Designing a minibinder for an LpdD-like chaperone-like protein

An arginine on a loop marks one end of this binding site on an LpdD-like chaperone-like domain-containing protein from Coriobacteriia. Beside it runs an exposed strand, and a nearby helix supplies a histidine. All structures and outcomes here are computed predictions, not laboratory measurements.

Target sequence: MVLVDEVRVDDGPYSIVAQMVVMPRGITVTAVSPNYAHLGATAQAIPRPESDRTATVSLLCVPCHRDEIPAHDIAAALATRFRVPCAASVGLHVERATEKDLRLMMGSVRTLIDRLVDCGERAFREMGQR

Starting binder, 92 residues: SEERPKKIEGEIYIPKGRYSDAVLQAINQALVEFLEKLLPDDDITIIHYVEPSKDPDYSIKIEIAISVSSEMTPEEAEKVREFLEELKEKYQ

Here is the predicted structure of the unmutated complex.
């Protein structure tokens, strides 16, 4: 069974739209700035065997310095929480970003992660109920 | 010196005609398996930066950055560097 949902953060000047695909043994997320959708980084997180440690994260980066952090954070959080492999593909954009703009964007990313966790909890409950 | 690093960097140049997505996946899988065994008590992040090679003998340059949550001992760091050299021997 595959569950697909859209998760949004519109709280502030920098919206993020994410598509989340939940499978019994995996999660994929694509998260973008809707006003400039692109792909800057992809992260894959794999749960540690027989361990509570944070999932090991591998990233493939295109020439873009800022998308690796949100890609890492999304993939790590979901793979660690749900103990399945997670891939996150991220393209976030802030035109002429200041330090304040980057802090606001990272706040939106943290909110997105909370909502993705909530979405994943509902999805796995649905799969267990059949 | 007695370095106790949290980050080790390396690079691998792939000859013309030898690069594919399977090569990158194989390098990453080898790194994950090696690092999780060497450093079972650390959070591990591996970054691959792939770009065209400026060296005309090669098509692709892969820069690899390995970051861990704690300091590596000098012995652990040397084992990581040796493993990166093994990967270079295999794929360059």
């Amino acid at each position: 069974m595959v569950l697909v949902d859209e998760v949004r953060v519109d709280d502030g000047p920098y919206s993020i739209v994410a598509q989340m695909v939940v499978m019994p043994r995996g999660i994929t997320v694509t998260a973008v700035s809707p006003n400039y959708a692109h792909l800057g980084a992809t992260a894959q997180a794999i749960p540690r065997p027989e361990s509570d440690r944070t999932a090991t994260v591998s990233l493939l980066c295109v020439p873009c310095h800022r998308d690796e952090i949100p890609a890492h954070d999304i993939a790590a959080a979901l793979a660690t929480r749900f103990r399945v492999p997670c891939a996150a593909s991220v393209g976030l954009h802030v035109e002429r970003a200041t330090e304040k703009d980057l802090r606001l964007m990272m706040g939106s990313v943290r909110t997105l992660i909370d909502r993705l966790v909530d979405c994943g909890e509902r999805a796995f409950r649905e799969m267990g109920q059949r | 010196s007695e370095e106790r690093p949290k980050k080790i960097e390396g690079e691998i140049y792939i000859p013309k005609g030898r690069y594919s997505d399977a090569v990158l996946q194989a390098i990453n899988q080898a790194l994950v398996e090696f690092l999780e065994k060497l450093l079972p008590d650390d959070d591990i992040t591996i970054i691959h930066y792939v770009e065209p090679s400026k060296d005309p003998d090669y098509s692709i340059k892969i820069e690899i950055a390995i970051s861990v949550s704690s300091e590596m001992t000098p012995e652990e760091a040397e084992k990581v560097r040796e493993f990166l050299e093994e990967l270079k021997e295999k794929y360059q």

The binder's second strand pairs with the target's Val57, Leu59 and Cys61. Its first helix lies across the target's Thr56, Ser58 and Leu60, and the connecting loop meets the target's Arg48 and Arg53. Each variant is made from and compared with the current lead, initially the starting design. Changes are always to the binder.

Problem. The binder's helical Glu36 forms a salt bridge with the target's Arg48, packs against it and hydrogen-bonds to target Thr56. What happens with glutamine in place of Glu36?

Solution. Predicted binding is stronger, and this becomes the current lead. Gln36 gives up the salt bridge but still packs on Arg48, bonds to Thr56 and adds a hydrogen bond to the backbone of target Ile46. Binder Val32 gains contact with that isoleucine, while binder Asp42 loses a backbone bond to target Arg53. The likely advantage is that an amide can donate hydrogen bonds, which a carboxylate cannot.

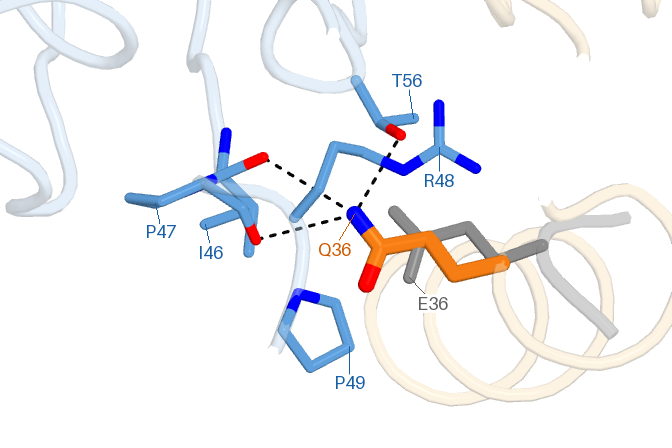
Glutamine (orange) in place of Glu36 (gray), with target residues including Ile46, Arg48 and Thr56 in blue. Only one of the repeated predictions is pictured each time, with dashes for its possible hydrogen bonds; a bond that most other predictions lack is treated as absent in the text.

Problem. On the binder's strand, Thr45 hydrogen-bonds to and packs against the target's His72. How does serine in place of Thr45 fare?

Solution. The variant is predicted to bind much more weakly. Ser45 only grazes the target's Val57 and His72. Threonine's methyl group probably provides packing and holds the hydroxyl toward the histidine.

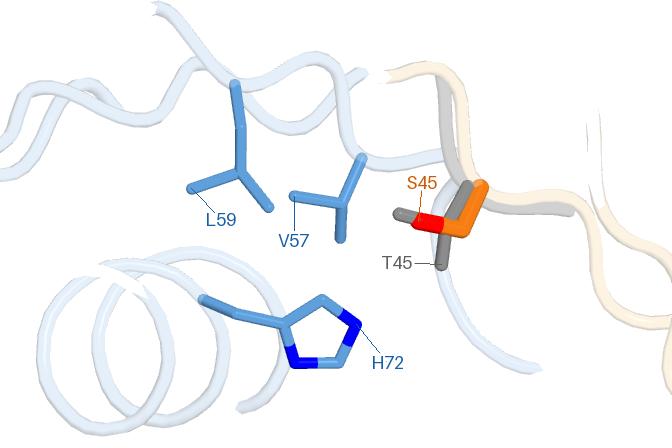
Serine in place of Thr45, near target Val57, Leu59 and His72.

Problem. The binder's loop residue Asp42 makes a backbone hydrogen bond to target Arg48. What does lysine in place of Asp42 do?

Solution. It is expected to enhance affinity and is carried forward. The same backbone bond remains, so contacts do not explain the gain. Removing a negative charge between the binder's Asp41 and Asp43 may ease repulsion within the loop.

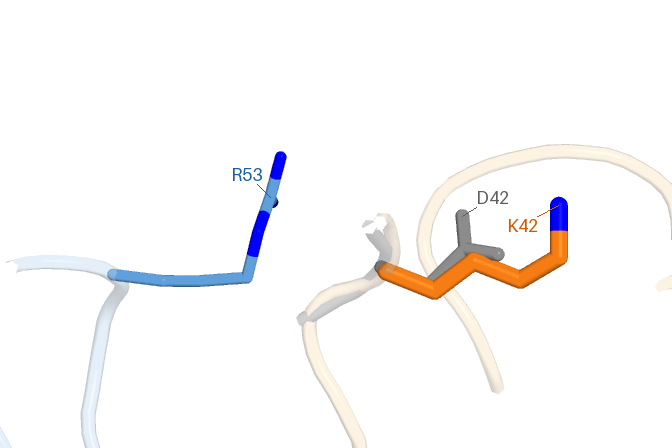
Lysine in place of Asp42, near target Arg53.

Problem. Along the binder's strand, Ile47 packs on target Leu59 and Cys61, His48 pairs with their backbone, and Val50 touches target Leu60. What follows from glutamine in place of Ile47, tyrosine in place of His48 and proline in place of Val50?

Solution. This variant is predicted to bind more tightly and becomes the current lead. Each new residue keeps its predecessor's contacts, leaving no evident cause. Proline might stiffen the strand's end, but no single change can take the credit.

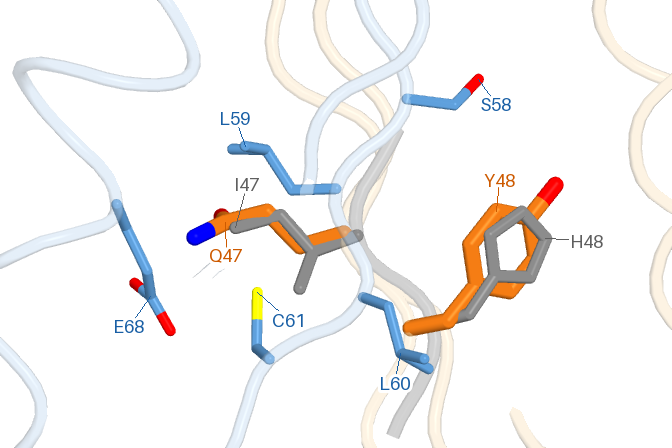
Glutamine in place of Ile47 and tyrosine in place of His48, near target Leu59, Leu60 and Cys61.

Problem. The binder's Ile46 pairs through its backbone with target Val57 and Leu59 and packs on target Ser58. What about alanine in place of Ile46?

Solution. Predicted binding is weaker. Ala46 preserves the pairing but loses the contact with Ser58. A branched, nonpolar side chain probably both covers this spot and favors the strand shape.

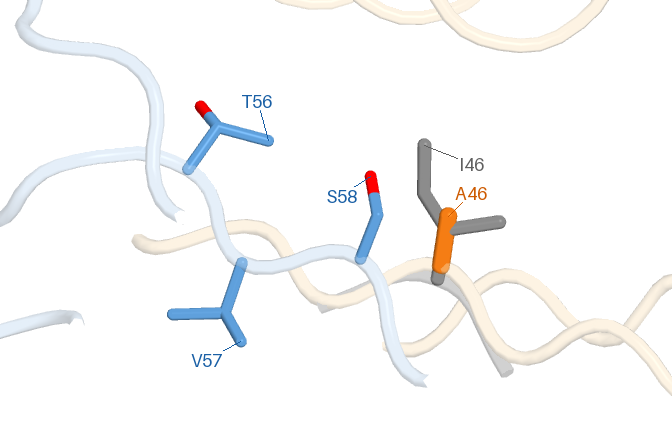
Alanine in place of Ile46, near target Thr56, Val57 and Ser58.

Problem. The binder's Tyr48 makes backbone hydrogen bonds to target Leu59 and Cys61. What is the effect of phenylalanine in place of Tyr48?

Solution. Predicted affinity is about the same, and the current lead stays. Phe48 makes the same bonds, suggesting that the tyrosine hydroxyl adds little.

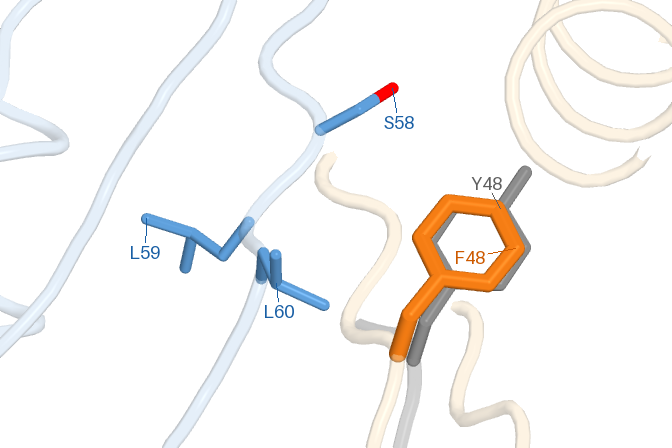
Phenylalanine in place of Tyr48, near target Ser58, Leu59 and Leu60.

Problem. In the binder's loop, Pro40 only brushes the target's Arg48 and Arg53. How does lysine in place of Pro40 compare?

Solution. Expected affinity hardly moves, so proline is retained. Lys40 gains a backbone hydrogen bond to Arg53, perhaps offset by a looser loop or by positive charge near the arginines.

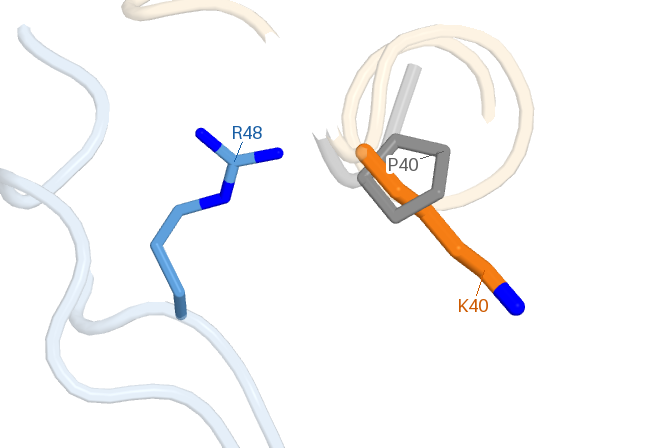
Lysine in place of Pro40, near target Arg48.

Problem. In the current lead, Gln36 hydrogen-bonds to the target's Thr56 and the backbone of its Ile46 and Pro47, and packs on its Arg48 and Thr56. What happens with serine in place of Gln36?

Solution. The change is expected to reduce affinity. Ser36 loses those bonds and makes only faint contact with Arg48 and Thr56. It appears too short to reach the target's loop.

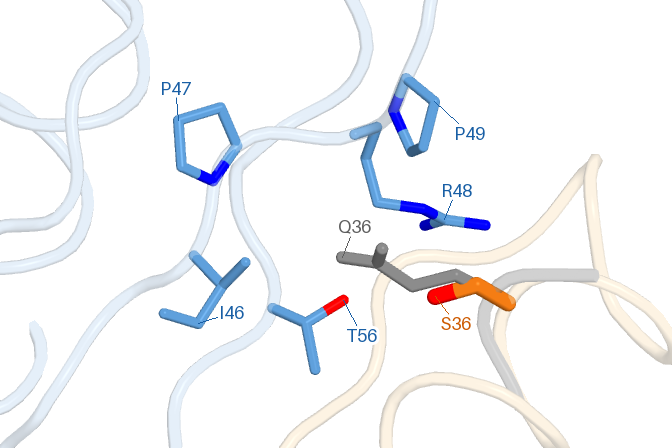
Serine in place of Gln36, near target Ile46, Pro47, Arg48 and Thr56.

Problem. The binder's Pro40 skims the target's arginines, its Ile44 packs on target Thr56 and pairs with target Val57, and its Tyr48 pairs with target Leu59 and Cys61. What comes of glutamate in place of both Pro40 and Ile44, with glutamine in place of Tyr48?

Solution. Predicted binding is far weaker, and no reliable bound arrangement emerges. A charge at the packed position 44 is a plausible cause, though the changes cannot be separated.

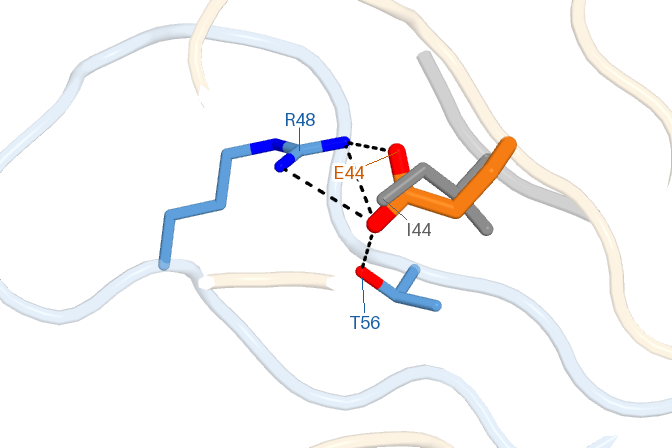
Glutamate in place of Ile44, near target Arg48 and Thr56.

Problem. The binder's Ile44 begins the strand pairing at target Val57 and rests on target Thr56. What does tyrosine in place of Ile44 do?

Solution. It is expected to reduce affinity sharply. Tyr44 packs on and hydrogen-bonds to Thr56, and binder Thr45 now packs on target Val57 and Leu59, but the backbone pairing of position 44 with Val57 disappears. The bulky ring probably pushes the strand out of position.

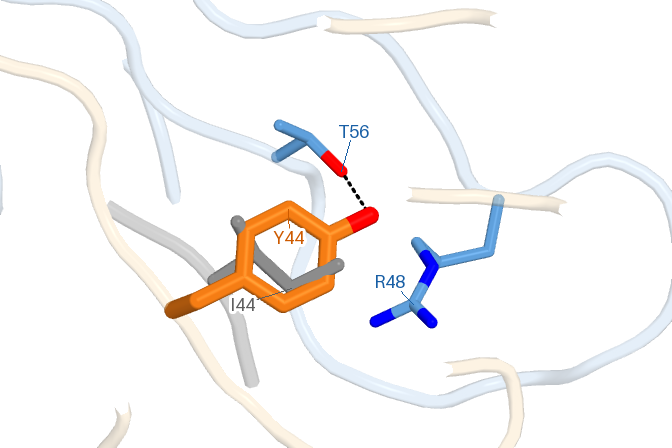
Tyrosine in place of Ile44, near target Arg48 and Thr56.

Problem. The binder's helical Asn28 hydrogen-bonds to target Gln44 and Ser58, while its Lys42 and Tyr48 make backbone bonds to the target's loop and strand, respectively. How do isoleucine in place of Asn28, aspartate in place of Lys42 and methionine in place of Tyr48 fare together?

Solution. The variant is predicted to bind far more weakly, with no dependable placement on the target. Isoleucine cannot supply asparagine's side-chain hydrogen bonds, and aspartate undoes an earlier gain. Either may contribute, as may methionine.

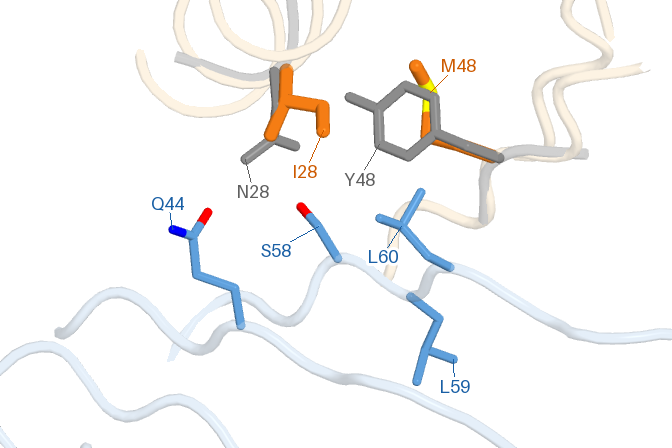
Isoleucine in place of Asn28 and methionine in place of Tyr48, near target Gln44, Ser58, Leu59 and Leu60.

Problem. The binder's loop residue Leu39 makes a backbone hydrogen bond to target Arg48. What about glutamate in place of Leu39?

Solution. Predicted binding is much weaker. Glu39 keeps that bond, so the contacts offer no explanation. Leucine may pack within the binder and steady the loop, a role poorly suited to a charged residue.

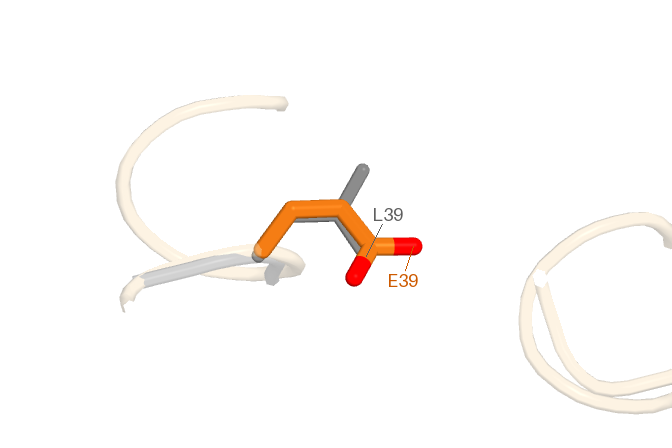
Glutamate in place of Leu39, with no target residue close enough to be drawn.

Problem. The binder's Lys42 meets target Arg48 through a backbone hydrogen bond. What follows from serine in place of Lys42?

Solution. Predicted binding is essentially unchanged, and lysine stays. Ser42 keeps the bond. This suggests that the earlier gain came from removing aspartate rather than adding a positive charge.

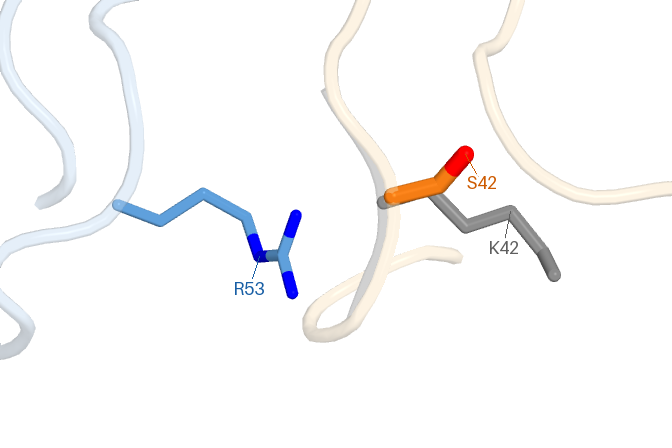
Serine in place of Lys42, near target Arg53.

Problem. The binder's Gln36 bonds to the target's Ile46, Pro47 and Thr56, its Thr45 engages target His72, and its Tyr48 pairs with the target's strand. What happens with phenylalanine in place of both Gln36 and Tyr48, and isoleucine in place of Thr45?

Solution. Expected affinity falls steeply, and the complex cannot be modelled with confidence. Phe48 alone made little difference, so suspicion falls on positions 36 and 45, where neither new side chain can make the former hydrogen bonds.

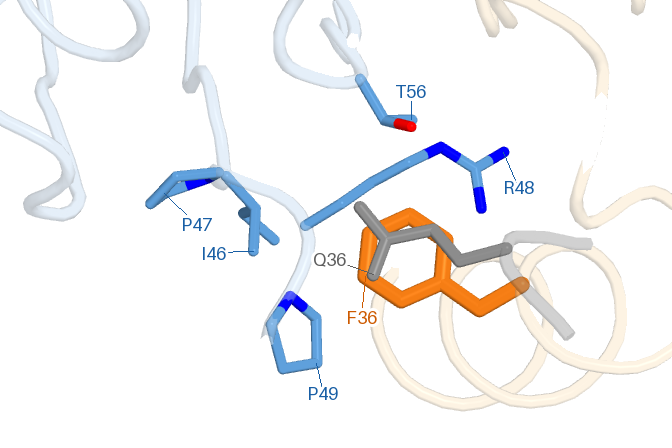
Phenylalanine in place of Gln36, near target Ile46, Pro47, Arg48 and Thr56.

Problem. The binder's Ile46 lies against target Ser58 and pairs with target Val57 and Leu59. How does glutamate in place of Ile46 compare?

Solution. The variant is predicted to bind more weakly, although Glu46 keeps the pairing and packing and adds a hydrogen bond to Ser58. That bond may not repay the cost of partly burying a charge. Like alanine, glutamate also favors strands less than isoleucine does.

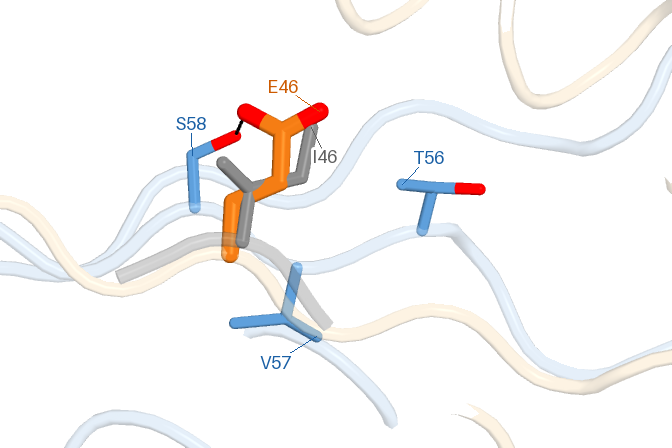
Glutamate in place of Ile46, near target Thr56, Val57 and Ser58.

Problem. The binder's helical Glu33 has no lasting target contact, its Gln36 bonds to the target's loop backbone and Thr56, and its Lys42 makes a backbone bond to target Arg48. What comes of isoleucine in place of Glu33, glutamate in place of Gln36 and asparagine in place of Lys42?

Solution. Predicted binding is weaker. Ile33 makes no steady contact either, and Asn42 keeps the backbone bond. Glu36 regains the Arg48 salt bridge but loses the bonds to target Ile46 and Pro47. Binder Asp43 gains packing on target Thr54, while binder Asn28 and Val32 lose target Gln44 and Ile46, respectively. Glu36 is the likeliest cause, since glutamine did better in the earlier direct comparison.

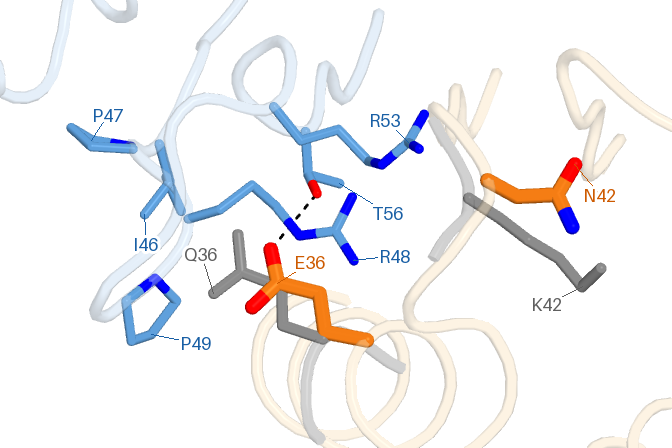
Glutamate in place of Gln36 and asparagine in place of Lys42, near target Ile46, Arg48, Arg53 and Thr56.

Problem. The binder's Ile44 packs on target Thr56 and pairs with target Val57. What is the effect of phenylalanine in place of Ile44?

Solution. The change is expected to reduce affinity greatly. Phe44 still touches Thr56 but loses the pairing with Val57. Binder Thr45 gains packing on target Val57 and Leu59, and binder Tyr48 on target Ser58. The resemblance to tyrosine points to the ring's bulk rather than its hydroxyl.

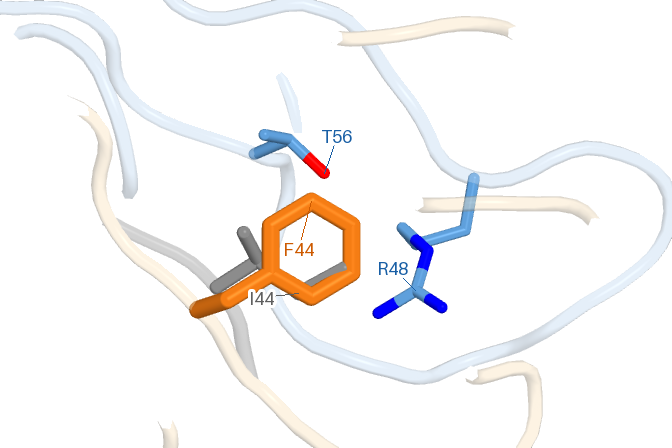
Phenylalanine in place of Ile44, near target Arg48 and Thr56.

Problem. On the binder's helix, Val32 packs against the target's Ile46 and Thr56. What does lysine in place of Val32 do?

Solution. Predicted binding is far weaker, and the binder finds no convincing position. A long, charged side chain probably cannot fit this snug, largely nonpolar contact.

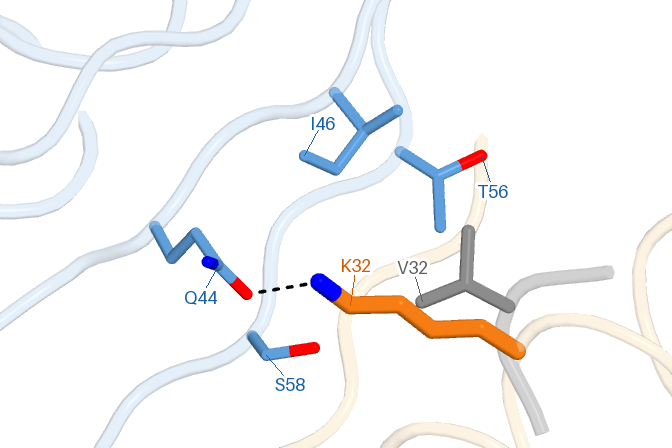
Lysine in place of Val32, near target Gln44, Ile46, Thr56 and Ser58.

The best design overall carries Gln36, Lys42, Gln47, Tyr48 and Pro50. It is predicted to bind much more tightly than the starting design, with a confidently modelled interface.

Final sequence: SEERPKKIEGEIYIPKGRYSDAVLQAINQALVEFLQKLLPDKDITIQYYPEPSKDPDYSIKIEIAISVSSEMTPEEAEKVREFLEELKEKYQ

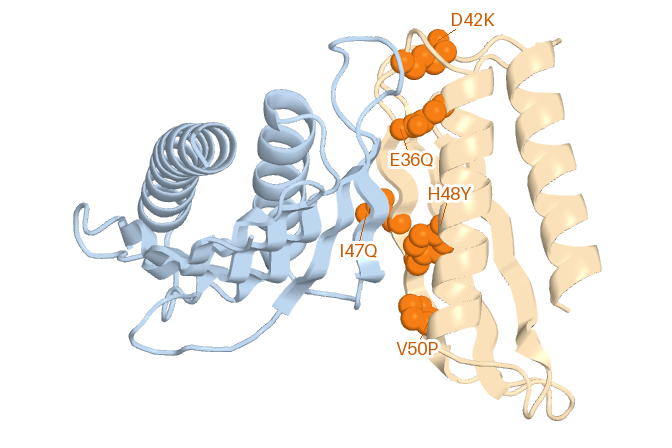
The whole final complex, with the target in pale blue, the binder in pale orange and side chains that differ from the start as orange spheres.

The predictions favor a binder strand whose positions 44, 46 and 48 pair with the target's Val57, Leu59 and Cys61. Isoleucine suits 44 and 46, threonine at 45 engages the target's His72, and either tyrosine or phenylalanine serves at 48. On the binder's helix, they favor compact valine at 32 and glutamine at 36, long enough to donate hydrogen bonds to the target's loop backbone. Asn28 bonds to target Gln44 and Ser58, though it was never changed alone. The binder's loop holds the target's arginines mainly through backbone bonds, plus a salt bridge from Asp43 to Arg53. It does best with leucine at 39 and lysine or serine at 42, while 40 accepts proline or lysine.

The predictions argue against aromatic rings at binder position 44, shortened side chains at 36, 45 or 46, lysine at 32, and acidic residues at 36, 39, 42 or 46, despite the target's nearby arginines.